# A nanobody against a Barnase-EndoU-ColicinE5/D-RelE like domain

A phenylalanine in a loop near the target's N terminus sat at the centre of this site, surrounded by CDR1 and CDR2 side chains of the starting nanobody. The target was the Phage-Barnase-EndoU-ColicinE5/D-RelE like nuclease 3 domain-containing protein from Alicyclobacillaceae, or possibly one domain of it. All structures and binding effects here were computed, not measured.

Target sequence: MPCKEVFTGHVAIQGEDFRRIQEAADRGQNLWRLSPVRTAQEVGTRHLGFRMNDIYTLVEQYRDADSGLMYAVVRVKHRDCVFLVRLYQPVKQGAGGIWVVQSVVEIT

Starting nanobody: QLQLVESGGGLVQAGGSMRLSCAASRNITNYIMGWHRQAPGKQRELVAKILKLAIYYADSVKGRFTISRDNTKNTVYLQMNSLKVEDTAVYYCAAVDVRTDEEYWGQGTQVTVSS

A model of the two together, with the target as the first chain:
Amino acid sequence: MPCKEVFTGHVAIQGEDFRRIQEAADRGQNLWRLSPVRTAQEVGTRHLGFRMNDIYTLVEQYRDADSGLMYAVVRVKHRDCVFLVRLYQPVKQGAGGIWVVQSVVEIT
Amino acid sequence: QLQLVESGGGLVQAGGSMRLSCAASRNITNYIMGWHRQAPGKQRELVAKILKLAIYYADSVKGRFTISRDNTKNTVYLQMNSLKVEDTAVYYCAAVDVRTDEEYWGQGTQVTVSS
């Protein structure tokens, strides 16, 4: 039985201004945004129906040749269900860049 | 027990606009709220959904439809612009409790887009 309580599909978070979020991170604010796993957990628990005690694991990180953007895939085990959370860096690429959630799919 | 009541449907000409409302019987903060539609002879399809600040749209409605919520009124809205004849369907409000996975549905409101 699917975990209907988890928000799946392409994710857009209302009110996100990526440039301003990046500027805040550059000033040392909300540094969890610099980690794809931490971002998946914080956004997931705030907006996507995941739980703090779910299991979050980075399974892939790569640069997309066509866009030049960095991507990451975080696997989330939530109850009996498994999800893949895809994230990317919309402003800066690499260690100083913020991560944002692009999509969530269930693979169970 | 969450009750959902849709309103705002009716007849509209192609290219027109319409706003649907879904009134919930209690606070909706921790629910995935969604709009689905079912055209005659077709399967019910997800149109849009919202949880907190996360929003999703089906490709067929992106750029034309907007989902929003007002937690103080326990209400979710679907603003439909640039309506097409193929948007004709019964529109259902749905909710999924993120804590329990219980699912709730309204009885639907008819939207008819004439050419």
């Amino acid at each position: 039985m699917p975990c209907k309580e988890v928000f799946t599909g392409h994710v857009a978070i209302q009110g996100e201004d990526f440039r301003r979020i990046q500027e805040a991170a550059d000033r040392g604010q909300n540094l969890w945004r610099l980690s794809p796993v931490r971002t998946a957990q914080e956004v997931g628990t705030r907006h996507l129906g995941f739980r703090m005690n779910d299991i979050y694991t980075l399974v892939e990180q790569y640069r997309d040749a066509d866009s030049g953007l960095m991507y990451a895939v975080v696997r989330v085990k939530h109850r009996d269900c498994v999800f893949l959370v895809r994230l990317y860096q919309p402003v800066k690429q690499g260690a100083g860049g913020i991560w944002v959630v692009q999509s969530v799919v269930e693979i169970t | 027990q969450l009750q959902l009541v849709e309103s705002g449907g009716g007849l509209v000409q192609a290219g027109g606009s319409m706003r649907l409302s879904c009134a919930a019987s209690r606070n909706i903060t921790n629910y995935i709220m969604g709009w689905h539609r079912q055209a005659p002879g077709k399967q019910r399809e997800l149109v849009a959904k919202i949880l907190k600040l996360a929003i999703y749209y089906a490709d067929s409605v992106k750029g034309r439809f907007t989902i929003s919520r007002d937690n103080t009124k326990n209400t979710v809205y679907l603003q439909m612009n640039s309506l097409k004849v193929e948007d004709t369907a019964v529109y259902y409000c749905a909710a999924v409790d993120v804590r329990t996975d219980e699912e709730y549905w309204g009885q639907g409101t008819q939207v008819t887009v004439s050419s």

Numbering is sequential along each chain and follows no antibody scheme. Each round made one or more swaps in the binder and was compared with the reference, the best design up to that point.

## CDR3 beside target R51

Round 1 tried V98P, at a valine whose backbone hydrogen-bonded to target R51. With this swap, the target was predicted to be held about equally tightly, and the reference stayed. The proline only grazed target E5, and the R51 bond was gone. Binder E103 gained packing against target K4, perhaps offsetting what binder I32 and D101 lost against target F7 and E5.

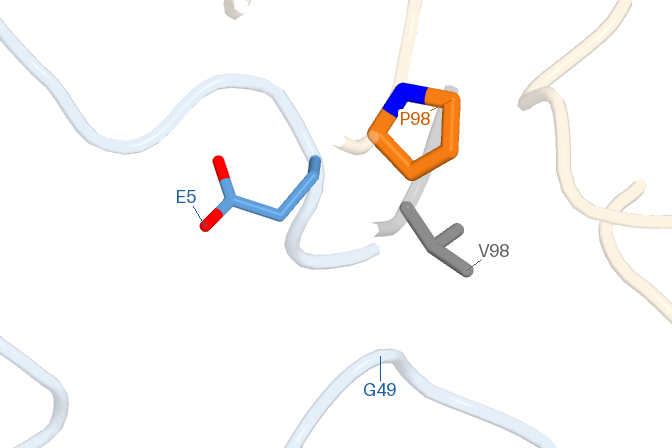
V98P near target E5 and G49, with the old side chain gray, the new one orange and target residues blue. In every panel, a dashed line is a polar contact in that particular model; the discussion ignores those that don't recur across predictions.

## CDR2 around target F7

Round 2 made A54R, where alanine rested against target F7. For predicted binding, the swap was very harmful. No reliable bound arrangement emerged, possibly because a long, charged side chain could not fit where a methyl group had met the ring.

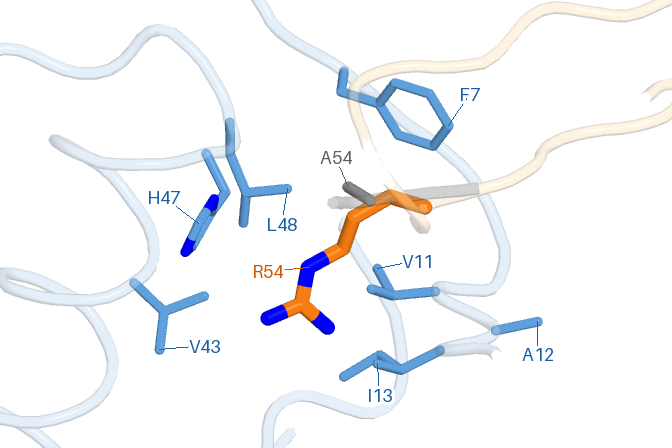
A54R among target F7, I13, H47 and L48.

Round 3 combined L51T+Y56P. The leucine had touched target F7, H47 and L48, and the tyrosine target F7, G9 and H10. The computed verdict: probable severe impairment. The complex could not be placed with confidence. Lost hydrophobic cover for F7 or backbone strain from proline might explain this, but neither swap was tested alone.

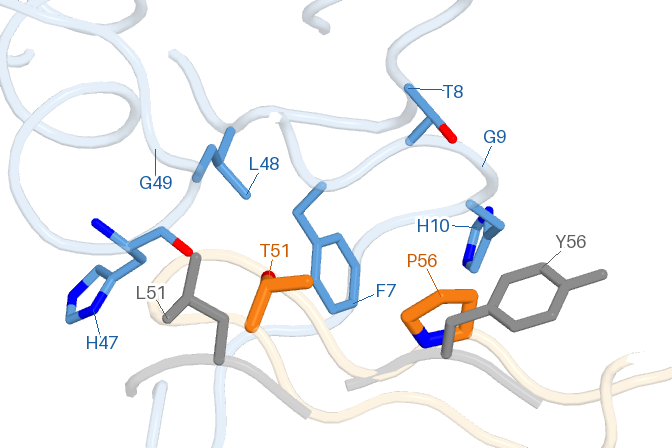
L51T+Y56P laid onto the earlier design's pose, near target F7, H10, H47 and L48.

Round 4 tried K49R, at a lysine that lay against target F7 and hydrogen-bonded to target T8, including its backbone. Had it been adopted, the target would be expected to be held far more weakly. No dependable pose was found. Since arginine kept the charge, lysine's slimmer shape or bonding geometry probably mattered.

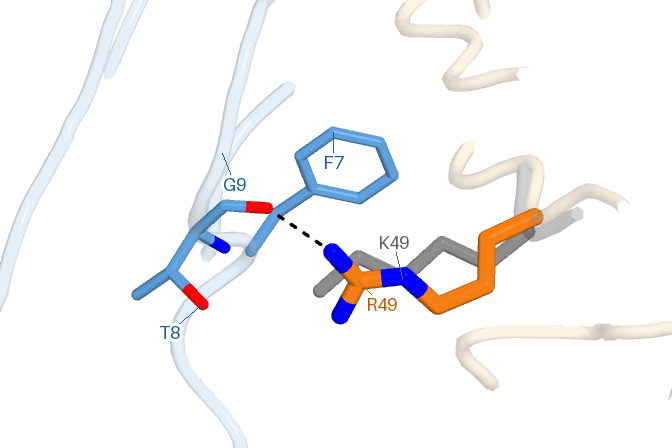
K49R beside target F7, T8 and G9.

## The flanks at target E5 and H47

Round 5 made D101H, where the aspartate pressed against the similarly charged target E5. For modelled binding, the swap was beneficial, and it entered the reference. Histidine hydrogen-bonded to E5 and packed against both it and target R79, likely turning a repulsion into an attraction.

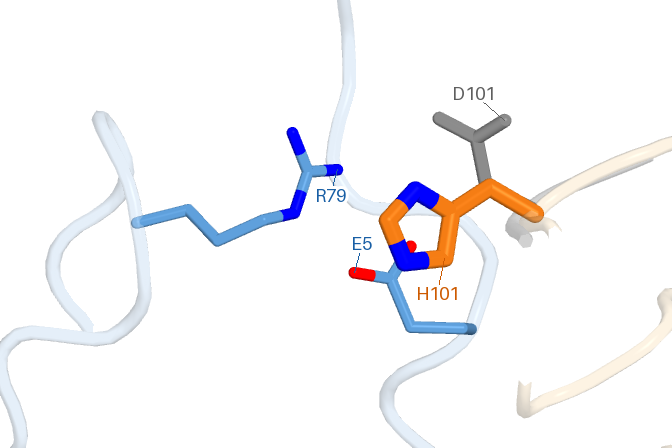
D101H with target E5 and R79.

Round 6 tried K52P, at a lysine resting on target H47. The predicted effect: probable large impairment. The binder found no trustworthy placement. Proline may have bent CDR2 while removing a useful side chain.

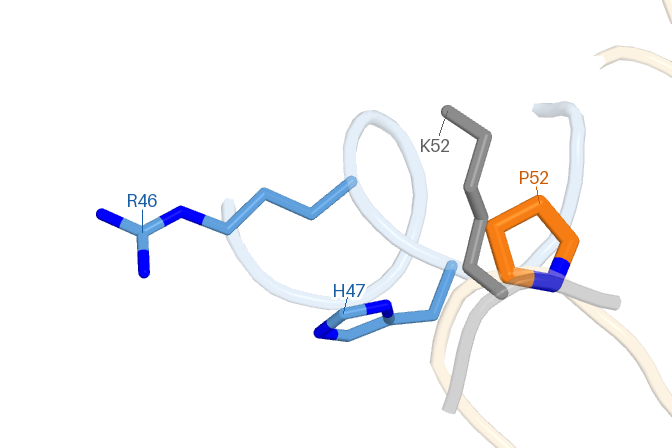
K52P laid onto the earlier design's pose, beside target R46 and H47.

Round 7 made V98P in the reference carrying H101, where the valine only brushed target E5, G49 and R51. The target was predicted to be held more tightly, and the swap was kept. Proline made just a glancing contact with E5, and binder Y56 lost its packing against target G9, so the contacts did not explain the gain. Given round 1, stiffening CDR3 may have helped only with suitable neighbours.

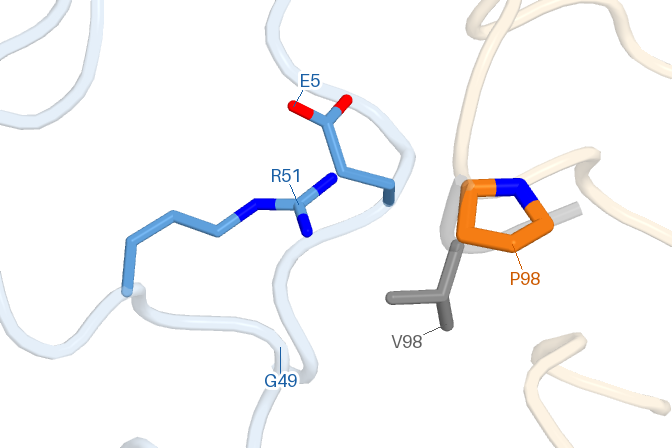
V98P near target E5, G49 and R51.

Round 8 combined L53A+R99D. The leucine had packed against target H47 and shared a backbone hydrogen bond with target Q14, while the arginine had no lasting contact. For predicted binding, the pair was beneficial, and both were carried forward. A53 kept those contacts and added a hydrogen bond from its backbone to H47; D99 found no stable partner. A smaller side chain may have let CDR2 settle closer, or the charge reversal may have suited nearby target arginines, but neither swap could be credited alone.

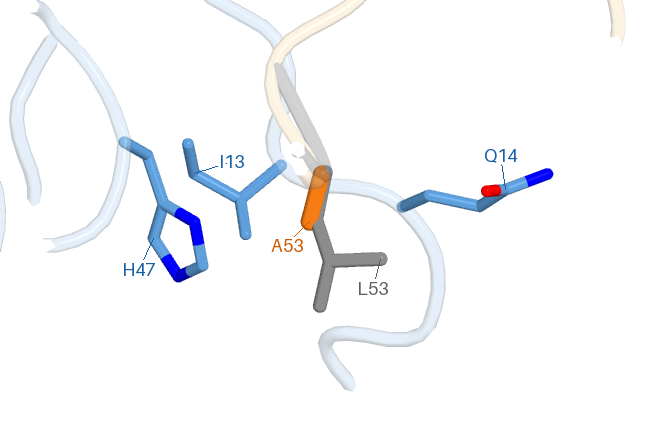
L53A beside target I13, Q14 and H47.

## CDR2 along target F7 to Q14

Round 9 tried A54L, at an alanine now touching target F7 and H47. The modelled result: probable severe impairment. No convincing complex formed. Because hydrophobic leucine fared as poorly as charged arginine, size was the likely problem.

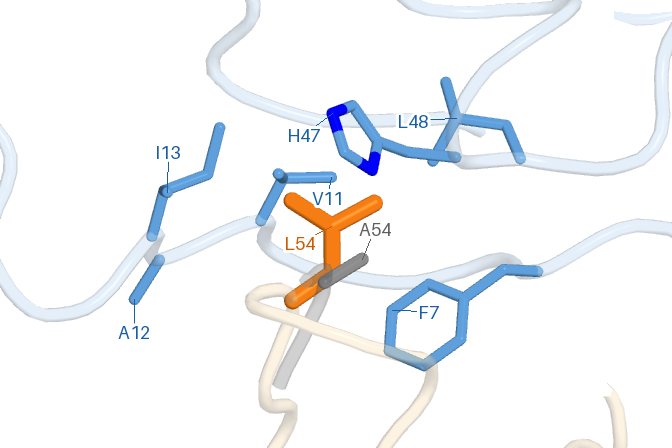
A54L among target F7, I13, H47 and L48.

Round 10 made I55F, where isoleucine lay against target Q14 and paired backbone to backbone with target A12. Had it been adopted, the target would be expected to be held about equally tightly, so I55 stayed. Phenylalanine kept both contacts and spread onto target A12 and I13. The extra packing brought no clear gain, suggesting that the backbone bond was this position's main contribution.

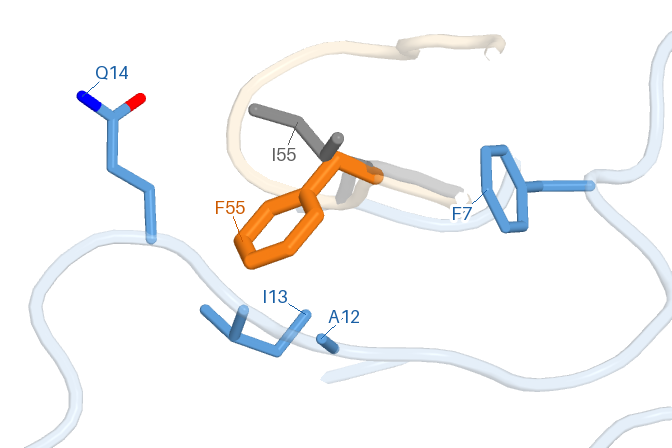
I55F with target F7, A12, I13 and Q14.

Round 11 combined K49M+I55E. The lysine had touched target F7 and bonded to the backbone of target T8, and the isoleucine had met target A12 and Q14. For computed binding, the pair was very harmful. The bound position became uncertain. Methionine could not replace lysine's hydrogen bond, and glutamate put a charge at a packing site, so either might have been responsible.

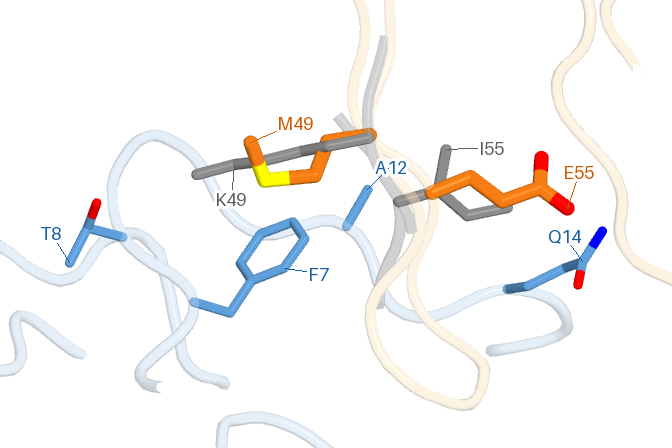
K49M+I55E laid onto the earlier design's pose, near target F7, T8, A12 and Q14.

## CDR3 at the target's N terminus

Round 12 tried D97R, at an aspartate that scarcely reached target E5. The prediction: probable large impairment. Arginine made no persistent target contact, while binder I32 and V96 lost their packing against target F7 and E5, respectively. The aspartate may therefore have supported the shape of the binding loops.

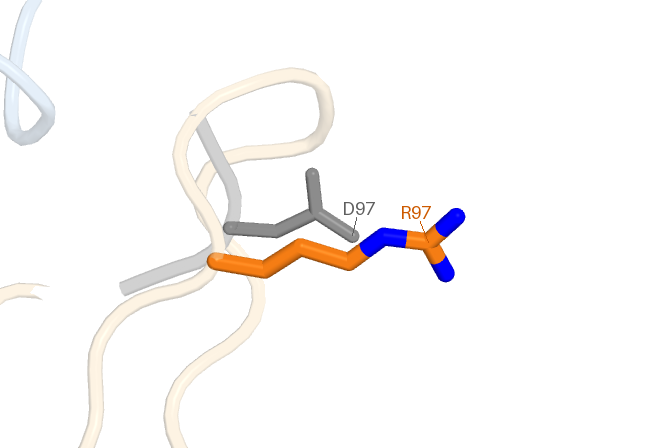
D97R, with no target residue close enough to be drawn.

Round 13 made H101S, where histidine packed against and hydrogen-bonded to target E5 and R79. With serine, the target was predicted to be held more tightly, and this became the reference. S101 bonded to E5 and to the backbone of target P2. Target R51 also gained a hydrogen bond with the backbone of binder P98 and a salt bridge with binder D99. Like histidine, serine avoided aspartate's charge clash, and its smaller size probably let CDR3 seat more closely.

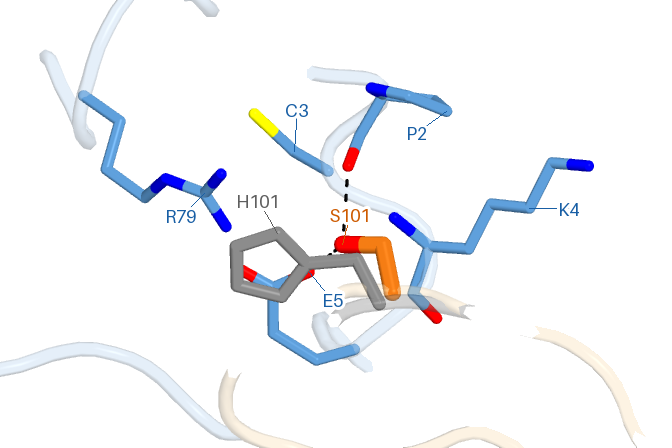
H101S near target P2, K4, E5 and R79.

## The CDR2 lysines at target H47 and T8

Round 14 tried K52L, replacing the lysine that lay on target H47. For predicted binding, the swap was very harmful. Leucine still touched H47, but binder A53 lost its backbone bond to that residue. Together with the proline result, this suggested that lysine helped maintain the local shape of CDR2.

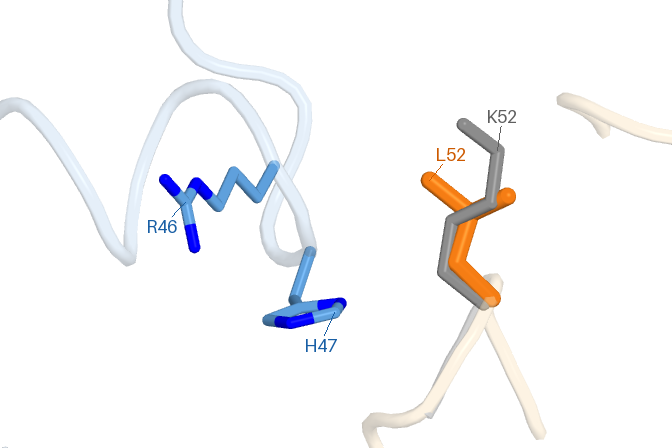
K52L beside target R46 and H47.

Round 15 made K49M alone, at the lysine contacting target F7 and the backbone of target T8. The computed effect: probable severe impairment. No reliable pose remained. This swap was enough to account for round 11, leaving the effect of I55E unknown. With both methionine and arginine disfavored, the site seemed to need a precisely placed amine on a slender chain.

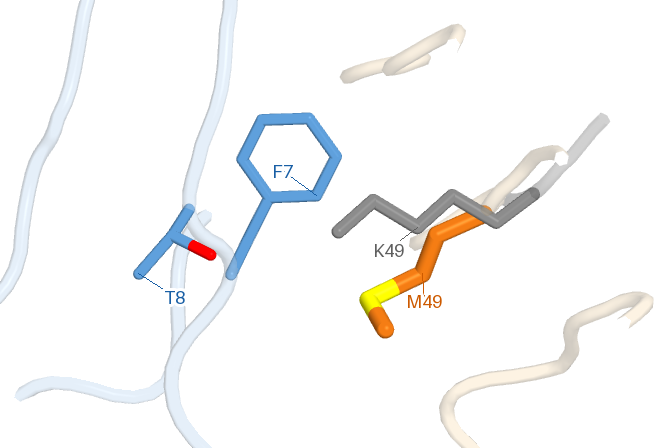
K49M with target F7 and T8.

## CDR3 between target E5 and R51

Round 16 tried P98V, at a proline whose backbone now bonded to target R51. Had valine been restored, the target would be expected to be held far more weakly, so proline stayed. Valine kept the R51 bond, but binder S101 lost its bond to target P2. Proline probably steadied a loop shape whose value depended on the surrounding residues, consistent with its lack of effect in the starting design.

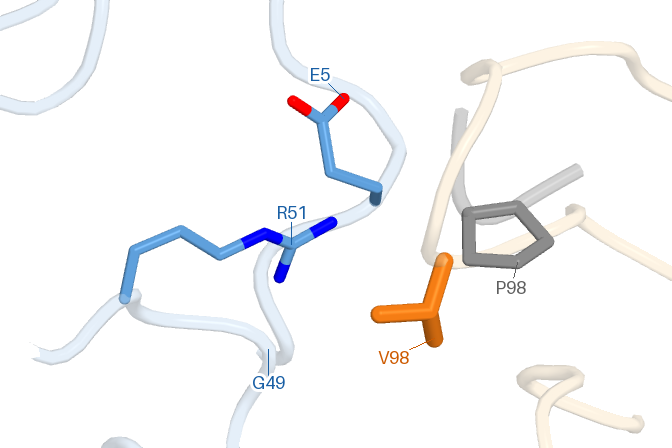
P98V near target E5, G49 and R51.

## The whole interface

The best design was the reference set in round 13, carrying L53A+V98P+R99D+D101S relative to the start. It was predicted to bind far better than the starting nanobody, and its interface was modelled with confidence.

Final nanobody: QLQLVESGGGLVQAGGSMRLSCAASRNITNYIMGWHRQAPGKQRELVAKILKAAIYYADSVKGRFTISRDNTKNTVYLQMNSLKVEDTAVYYCAAVDPDTSEEYWGQGTQVTVSS

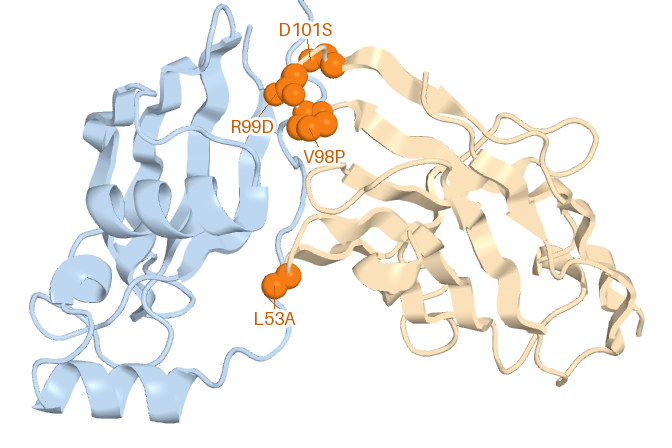
The whole final complex, with the target pale blue, the binder pale orange and side chains that differ from the start as orange spheres.

The predictions favored a binder that surrounded target F7 with hydrophobic I32, L51 and Y56, a small A54, and a lysine at 49 bonded to the backbone of target T8. They also favored keeping binder K52 against target H47, and pairing the backbones of binder positions 53 and 55 with target Q14 and A12. Position 55 accepted isoleucine or phenylalanine.

In CDR3, the predictions preferred a small, neutral hydrogen-bonding residue at 101, accompanied by proline at 98 and the original D97. Acidic side chains at binder 99 and 103 complemented target R51 and K4, although the benefit of D99 was seen only together with A53. The changes predicted to be worth avoiding were bulk at 54, replacement of either CDR2 lysine, the L51T+Y56P pair, arginine at 97, and a negative charge at 101 facing target E5.